The target is the 4-vinyl reductase 4VR from Methanotorris formicicus.

Target sequence: MSYIAIKKIKEKGSEITLYEIGYEFGKFLKPKNIRELKTFFRKNNLGILEIESRKPFILKVRECAMCGGLEINEPICYFDAGLLAGALECILNKTVVVDEIKCMGQGYDACYFKIGVVNNNPTISEY

Starting nanobody, numbered sequentially along the chain: EVQLVESGGGLVQPGGSLRLSCAASGFTVYRYFMAWFRQAPGKEREGVSGIVSHSGSTYYADSVKGRFTISSDNAKNTVYLQMNSLRPEDTAVYYCARYSAEGTITLSPESFAYWGKGTLVTVSS

Predicted complex (target, then binder):
């Protein structure tokens, strides 16, 4: 799709809006575990969700619907990042932050999302 | 290029108030764990407060609970620390920081990759 569409996604406010919509949707899904979230991704053609690593905690989405076919220089899957944050907060009952570090639109084999989980008492490490 | 610029520090009398600001660029504060740290002379840098704007979650060190309030303004991409009922022991350089989202997040200085230059707060008669 065109440079104009990619530029609009990158405009001020679009990142927040897409992340927020994804976040609320993930909270709405209320999955009990990652297995249910994987099933949702497959059944709804969002891509194939897998655990890439547990330490550091990284999830990946193969065949990502958001950025497939794009040619971009940076990660743009803000809806997916938000969705993962909202869903994982339900699964973990903790605050979650999600950052996309690699994107299929950049030419990688999948979209990769780094997961941060906030301890209820963040001055005490559980790592 | 991630940048964090603190402002609002100064000299204030005990019992007074100050509001610190952290203007961020190169990223949006909305989806990151943002924090305030402080370092008093001869002491280690310590966590003061943290916020995750998208969830509304806020965190405070016990020494500042009830006196300090962290907040954010997404339109200005700015995080604030409202400091009330200030005491001489609050005297420090205050730093804004962004956590590198990786694993379990704690208010430990070694867990943060991006820092501002700091703003000095002096609480003295």
């Amino acid at each position: 799709m065109s440079y104009i569409a990619i530029k609009k996604i990158k405009e001020k406010g679009s990142e927040i809006t897409l992340y927020e919509i994804g976040y609320e949707f993930g909270k709405f899904l209320k999955p009990k575990n990652i297995r249910e979230l994987k099933t949702f991704f497959r059944k709804n053609n969002l891509g194939i969700l897998e655990i890439e690593s547990r330490k550091p905690f990284i999830l990946k989405v193969r065949e990502c619907a958001m950025c497939g076919g794009l040619e971009i220089n940076e990660p743009i899957c803000y809806f997916d990042a938000g969705l993962l944050a909202g869903a994982l907060e339900c699964i973990l009952n903790k605050t979650v932050v999600v950052d996309e570090i690699k994107c299929m639109g950049q030419g990688y084999d999948a979209c990769y999302f780094k997961i941060g989980v906030v301890n209820n008492n963040p001055t005490i490490s559980e790592y | 290029e991630v940048q964090l610029v603190e402002s609002g520090g100064g000299l204030v009398q005990p019992g007074g108030s100050l509001r610190l600001s952290c203007a961020a660029s190169g990223f949006t504060v909305y989806r990151y764990f943002m924090a305030w740290f402080r370092q008093a002379p001869g002491k280690e840098r310590e966590g003061v407060s943290g916020i995750v704007s998208h969830s509304g979650s806020t965190y405070y060190a016990d020494s500042v609970k009830g006196r300090f309030t962290i907040s954010s303004d997404n339109a200005k991409n700015t995080v604030y620390l409202q400091m009330n009922s200030l005491r001489p022991e609050d005297t420090a350089v205050y730093y804004c920081a962004r956590y590198s989202a990786e694993g379990t997040i704690t208010l430990s200085p070694e867990s943060f990759a991006y820092w501002g230059k700091g703003t000095l707060v002096t609480v003295s008669s």

Everything said here about structure and binding comes from computational prediction rather than measurement.

The first mutant pairs Y30G in CDR1 with S55A in CDR2 and gives a gain in predicted affinity. The binder's Tyr30 lies against target Ile16, Tyr19 and Glu20, and glycine gives up nearly all of that, while Ala55 settles against target Tyr23, which the serine only grazes. Elsewhere, framework Asn74 gains a hydrogen bond to target Glu20, and binder Glu102 a salt bridge to target Lys114. The binder's Arg31 loses its hydrogen bond to the target's Val98 backbone, and its Leu107 no longer packs against target Pro122. Removing the ring may let the framework approach the helix, but the two mutations cannot be judged separately. Both go forward in the reference, the best design so far.

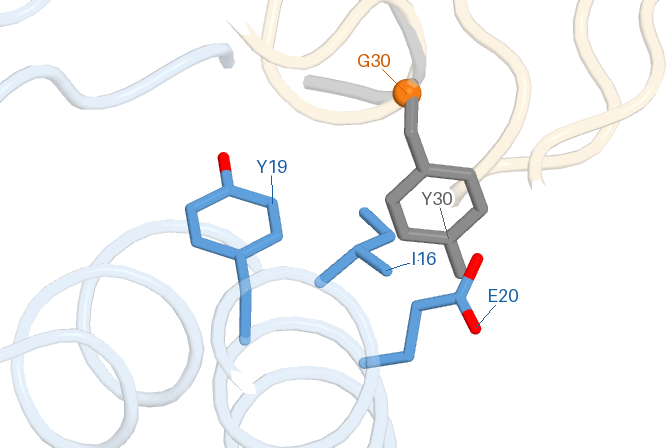
Y30G beside target Ile16, Tyr19 and Glu20, with the old side chain gray, the new one orange and the target's residues blue. The close-ups each come from a single predicted structure, whose polar contacts are dashed; only those that persist from model to model count as bonds in the text.

Against the reference, Y59L in CDR2 is predicted to lose on binding. Tyr59 hydrogen bonds to target Thr95 and rests on Val118 and Pro122, whereas leucine only brushes Val118. It has neither the hydroxyl nor the reach of the ring, so being hydrophobic is apparently not enough here. The tyrosine stays.

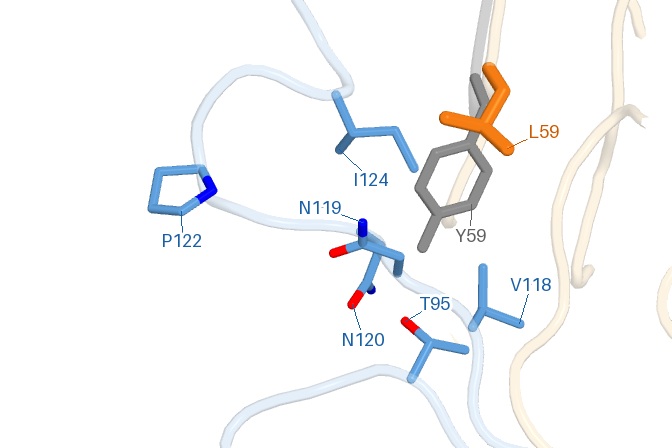
Y59L among target Thr95, Val118, Asn120 and Pro122.

With A55G in CDR2 and S108R in CDR3, the binder's hold is expected to loosen. Glycine lacks the methyl group that sits against target Tyr23, and binder Gly103 loses its backbone hydrogen bond to target Ile115. In return, Arg108 reaches target Ile124 from a position that had no lasting contact, and binder His54 finds a hydrogen bond to target Glu89. The additions seem not to cover the losses, and neither mutation is kept.

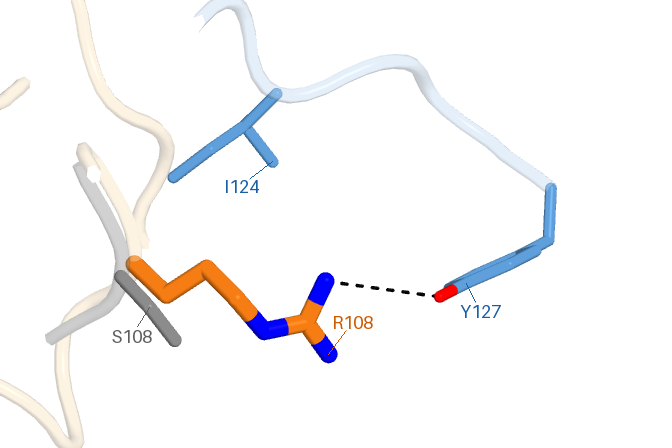
S108R with target Ile124 and Tyr127.

The G103H mutant, set against the reference, is modelled as a roughly equivalent binder. Gly103 in CDR3 pairs its backbone with Ile115 and Val117 on a target strand, and histidine makes no stable contact at all. The salt bridge from binder Glu102 to target Lys114 goes too, while the binder's Tyr99 and Ala101 come against target Val97 and Lys114, respectively. The loop may be trading polar contacts for packing of similar worth. The reference is unchanged.

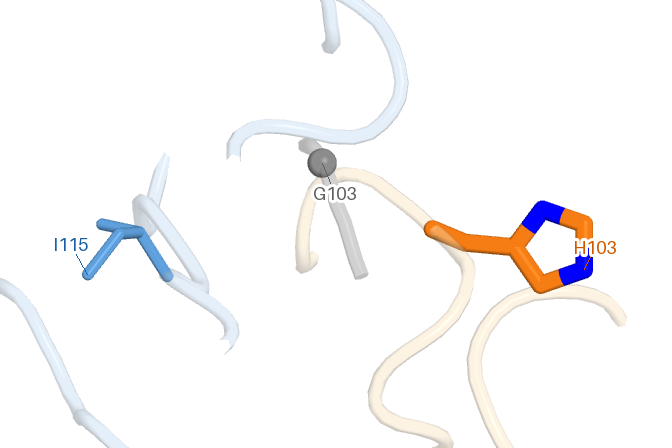
G103H next to target Ile115.

Grafting Y32K onto the reference leaves its predicted grip about the same. Tyr32 in CDR1 leans on target Asp99 and hydrogen bonds to it, and lysine meets the same carboxylate with a salt bridge. Binder Arg31 also picks up target Ile16, as binder Tyr59 slips off target Pro122. Either a neutral donor or a cation seems to satisfy this aspartate, and Tyr32 is retained.

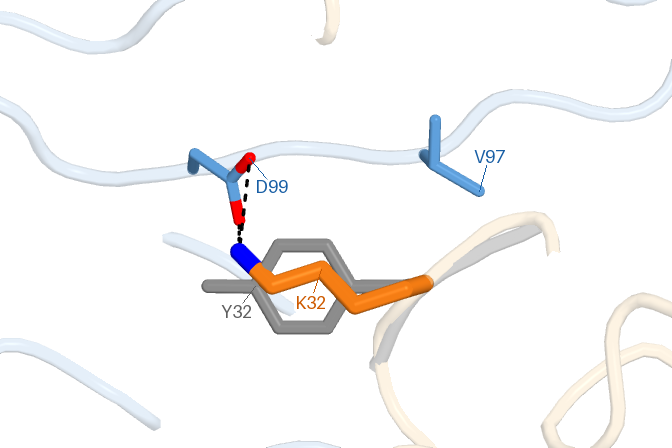
Y32K with target Val97 and Asp99.

Combining T28I in CDR1 with Y59P produces a large loss of predicted affinity. In the reference, Thr28 hydrogen bonds to target Glu15 and touches Ile16, while Tyr59 spans target Thr95, Val118 and Pro122. The mutant cannot be placed reliably on the target, so there are no new contacts to read. Isoleucine removes a hydroxyl, and proline removes the aromatic ring and could distort the backbone. Either might be responsible, and both are dropped.

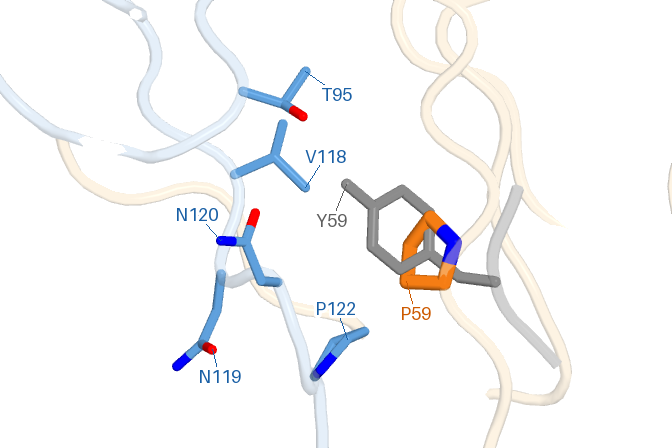
Y59P with target Thr95, Val118, Asn120 and Pro122.

Compared with the reference, R31W with Y59F is predicted to lose heavily on binding. Arg31 in CDR1 lies against target Tyr19 and Tyr78 and forms a salt bridge with Asp99. Tryptophan keeps the aromatic neighbours and adds target Glu15, but has no charge to offer the aspartate. Phe59 packs against target Val118 and Asn120 without the hydrogen bond to Thr95. Binder Thr28 also loses its bond to target Glu15, though binder Tyr99 gains target Val97. With so much packing preserved, the missing polar contacts are the likelier cause. The pair is discarded.

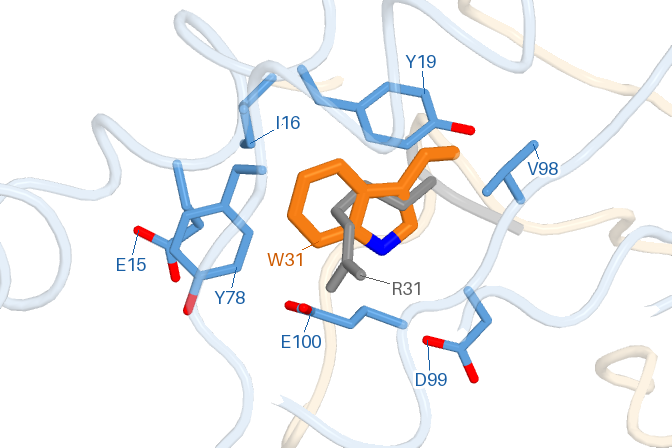
R31W among target Glu15, Tyr19, Tyr78 and Asp99.

With G103A in place, the modelled hold stays about where it is. Alanine keeps the backbone hydrogen bond to target Val117 but not the one to Ile115. Binder Glu102 lets go of target Lys114, and binder Tyr99 moves against target Val97. As with histidine at this position, the Lys114 salt bridge looks dispensable. The reference keeps its glycine.

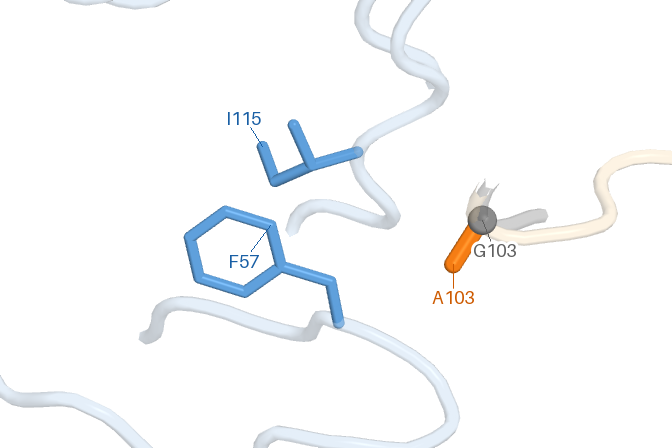
G103A beside target Phe57 and Ile115.

The F33Q mutant is computed to be a far weaker binder than the reference. Phe33 in CDR1 presses on target Val118, and with glutamine there the complex has no dependable predicted arrangement. This is a single mutation, so the effect belongs to this position. A flexible amide is probably a poor cover for valine, and the ring may also brace the binder's own loops. Phe33 remains.

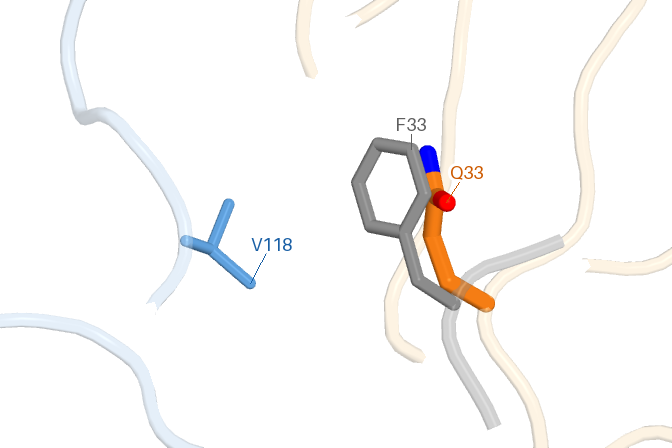
F33Q next to target Val118.

Grafting R31N in CDR1 and H54L in CDR2 onto the reference loosens its predicted grip. Asn31 still lies against target Tyr19 but, being shorter and uncharged, gives up Tyr78 and the salt bridge to Asp99. Leu54 keeps target Tyr19 and adds Glu20, while losing the histidine's packing against Tyr23 and Val97 and its hydrogen bond to the Val96 backbone. The binder's Thr28 and Asn74 also lose their hydrogen bonds to target Glu15 and Glu20, respectively. The missing polar contacts probably account for much of the decline, though the cost cannot be divided between the two mutations. Neither is retained.

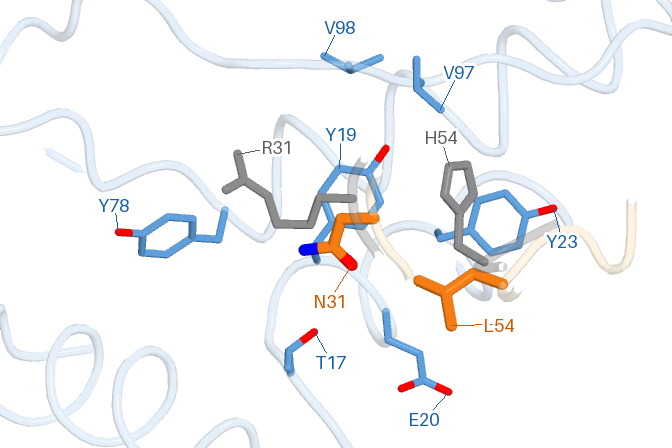
H54L and R31N among target Tyr19, Glu20, Tyr23, Tyr78 and Val97.

The CDR2 double mutant S57Q and Y59S shows a drop in predicted affinity. Gln57 preserves the serine's hydrogen bond to target Thr95 and adds some packing there. Ser59, however, falls out of contact, giving up the tyrosine's hold on target Thr95, Val118 and Pro122. That points to position 59, where a hydroxyl on so short a side chain presumably cannot reach, although the glutamine is not tested alone. Neither goes forward.

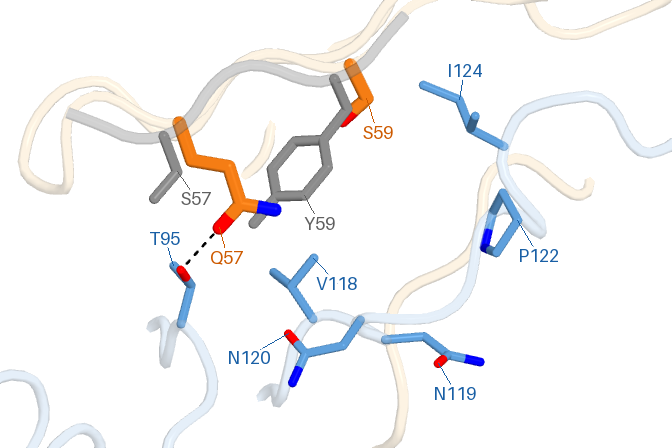
Y59S and S57Q with target Thr95, Val118, Asn120 and Pro122.

Against the reference, H54Y in CDR2 is predicted to win on binding. His54 sits among target Tyr19, Tyr23 and Val97 and hydrogen bonds to the backbone of Val96. Tyrosine keeps the aromatic packing and the backbone bond, and adds a hydrogen bond to target Tyr19. The Val97 contact is lost, as is the bond from binder Asn74 to target Glu20. A longer aromatic side chain whose hydroxyl can both donate and accept seems better suited to this spot between helix and strand. This mutant becomes the reference.

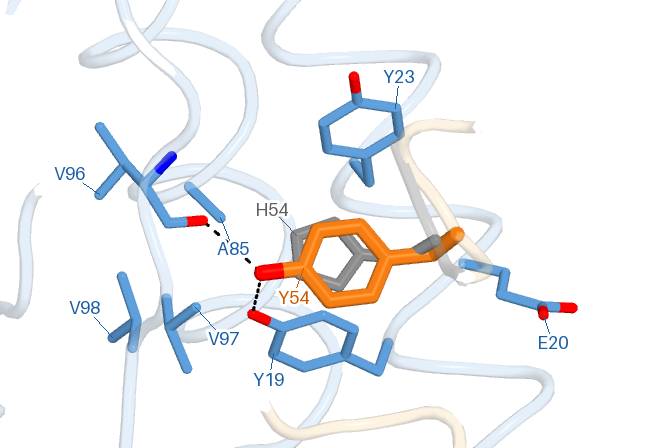
H54Y among target Tyr19, Tyr23, Val96 and Val97.

When Y54H and A55K are made together, the hold is expected to loosen sharply. The restored histidine lies against target Tyr19, Glu20 and Tyr23 but makes none of the tyrosine's hydrogen bonds. Lys55 looks well placed, packing against target Tyr23, pairing with Glu89 and hydrogen bonding to Thr95, all residues that alanine only skims in this reference. Yet binder Phe33 comes off target Val118 and binder Ser57 loses target Thr95, while binder Leu107 gains target Ile124. Undoing H54Y probably explains part of the loss, and the long lysine may displace its neighbours. The reference stands.

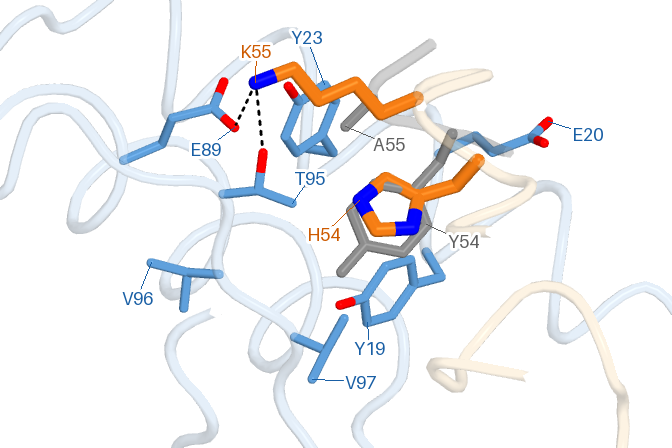
Y54H and A55K with target Tyr19, Tyr23, Glu89 and Thr95.

The Y99A mutant in CDR3, set against the reference, is a stronger predicted binder. Neither tyrosine nor alanine holds a steady contact with the target here, so direct contacts do not explain the result. The changes lie elsewhere: binder Ala101 now rests on target Val97, binder Ala55 returns to target Tyr23, and framework Asn74 regains its hydrogen bond to target Glu20. Removing a bulky ring may let the surrounding loops seat more closely. Ala99 joins the reference.

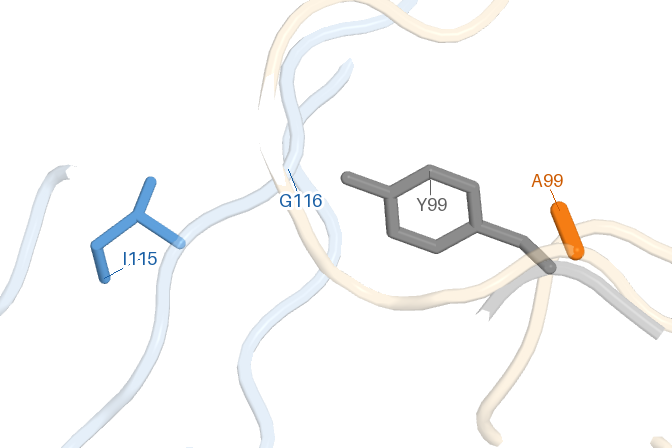
Y99A with target Ile115 and Gly116.

Adding G56N in CDR2 and A101S in CDR3 leaves the computed grip essentially unchanged. Gly56 only grazes target Tyr127, and asparagine finds no lasting partner. Ser101 exchanges alanine's packing on target Val97 for glancing contacts with Val97, Asp99 and the strand from Lys114 to Gly116, while binder Thr28 gains packing against target Glu15. These small shifts may simply cancel, and the mutations are not kept.

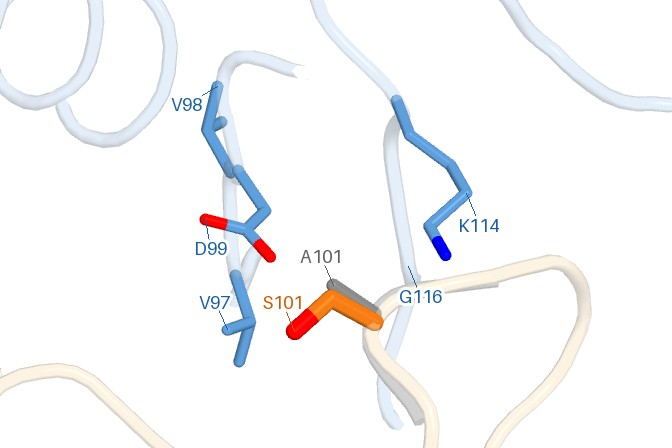
A101S among target Val97, Asp99, Lys114 and Gly116.

F33Y comes out about level in predicted affinity. Tyrosine covers target Val118 as phenylalanine does and adds a hydrogen bond to target Asn120. Taken with the glutamine mutant, this suggests that the ring is what matters. The extra bond may only repay the cost of taking the hydroxyl out of water. The reference keeps Phe33.

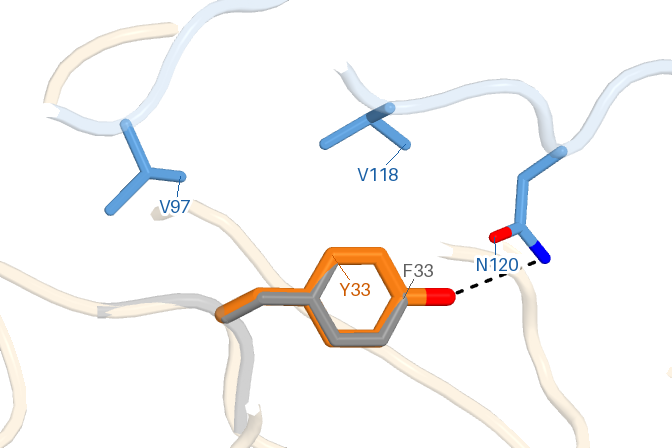
F33Y beside target Val97, Val118 and Asn120.

Relative to the reference, Y59I with G103L is predicted to lose on binding. Ile59 retains contact with target Asn120 but loses Val118 and the hydrogen bond to Thr95. Leu103 reaches the target's Lys55 and Phe57 and keeps the backbone bond to Val117, though not to Ile115. Its CDR3 neighbours Ala101, Glu102 and Thr104 lose their packing on target Val97, Lys114 and Asn119, respectively. The result echoes Y59L, but the disturbed loop could contribute as well. Both mutations are left behind.

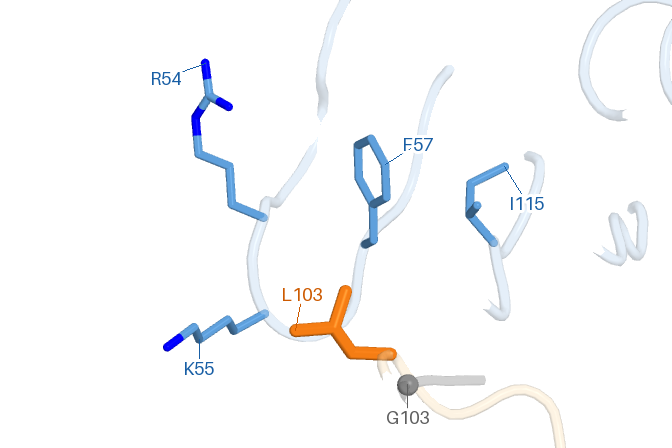
G103L with target Arg54, Lys55, Phe57 and Ile115.

With G56T present, the binder is expected to hold about as well as before. Glycine's faint contact with target Tyr127 disappears, and threonine makes no steady contact in its place. Like the asparagine tried here, it suggests that position 56 contributes little to the interface. The reference stays as it is.

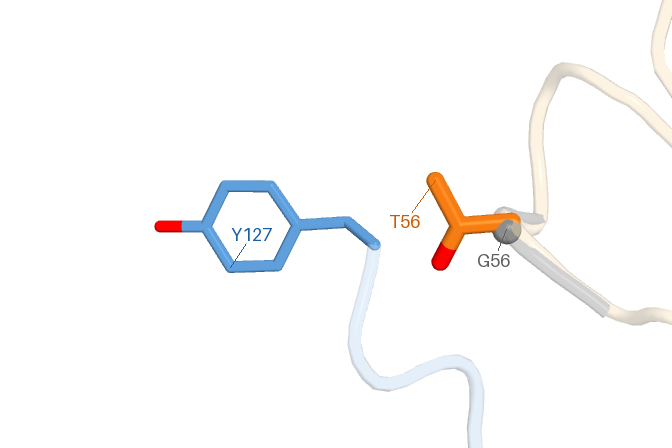
G56T near target Tyr127.

The best design overall is therefore the reference carrying Y30G, H54Y, S55A and Y99A. It is predicted to bind far better than the starting nanobody, and its interface is modelled with confidence.

Final sequence: EVQLVESGGGLVQPGGSLRLSCAASGFTVGRYFMAWFRQAPGKEREGVSGIVSYAGSTYYADSVKGRFTISSDNAKNTVYLQMNSLRPEDTAVYYCARASAEGTITLSPESFAYWGKGTLVTVSS

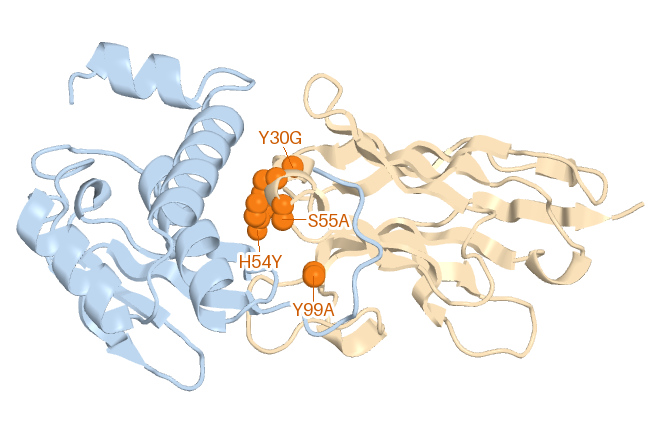
The whole final complex, with the target pale blue, the binder pale orange and the side chains that differ from the start as orange spheres.

For this target, the predictions favor a binder with aromatic side chains at positions 33, 54 and 59. Position 33 wants phenylalanine or tyrosine over target Val118. Position 54 does best with tyrosine, packed against target Tyr19 and Tyr23 and hydrogen bonded to Tyr19 and the Val96 backbone. Position 59 also wants tyrosine, linking target Thr95 to Val118. Every mutant that replaces it fares worse, though only leucine is tested alone. The target's acidic Glu15 and Asp99 are well served by binder Arg31, with a donor or cation at position 32, while CDR3 uses the backbone of Gly103 and Ile105 to pair with the target from Ile115 to Asn119.

Around those anchors the predictions favor small residues: alanine at binder position 99, and glycine at 30 together with alanine at 55. Position 56 is tolerant, and 103 accepts alanine or histidine without benefit. The changes to avoid are removing the ring at 33 or 59, trading the polar contacts at 31, 54 and 59 for packing alone, and adding long side chains whose new contacts come at the expense of established ones.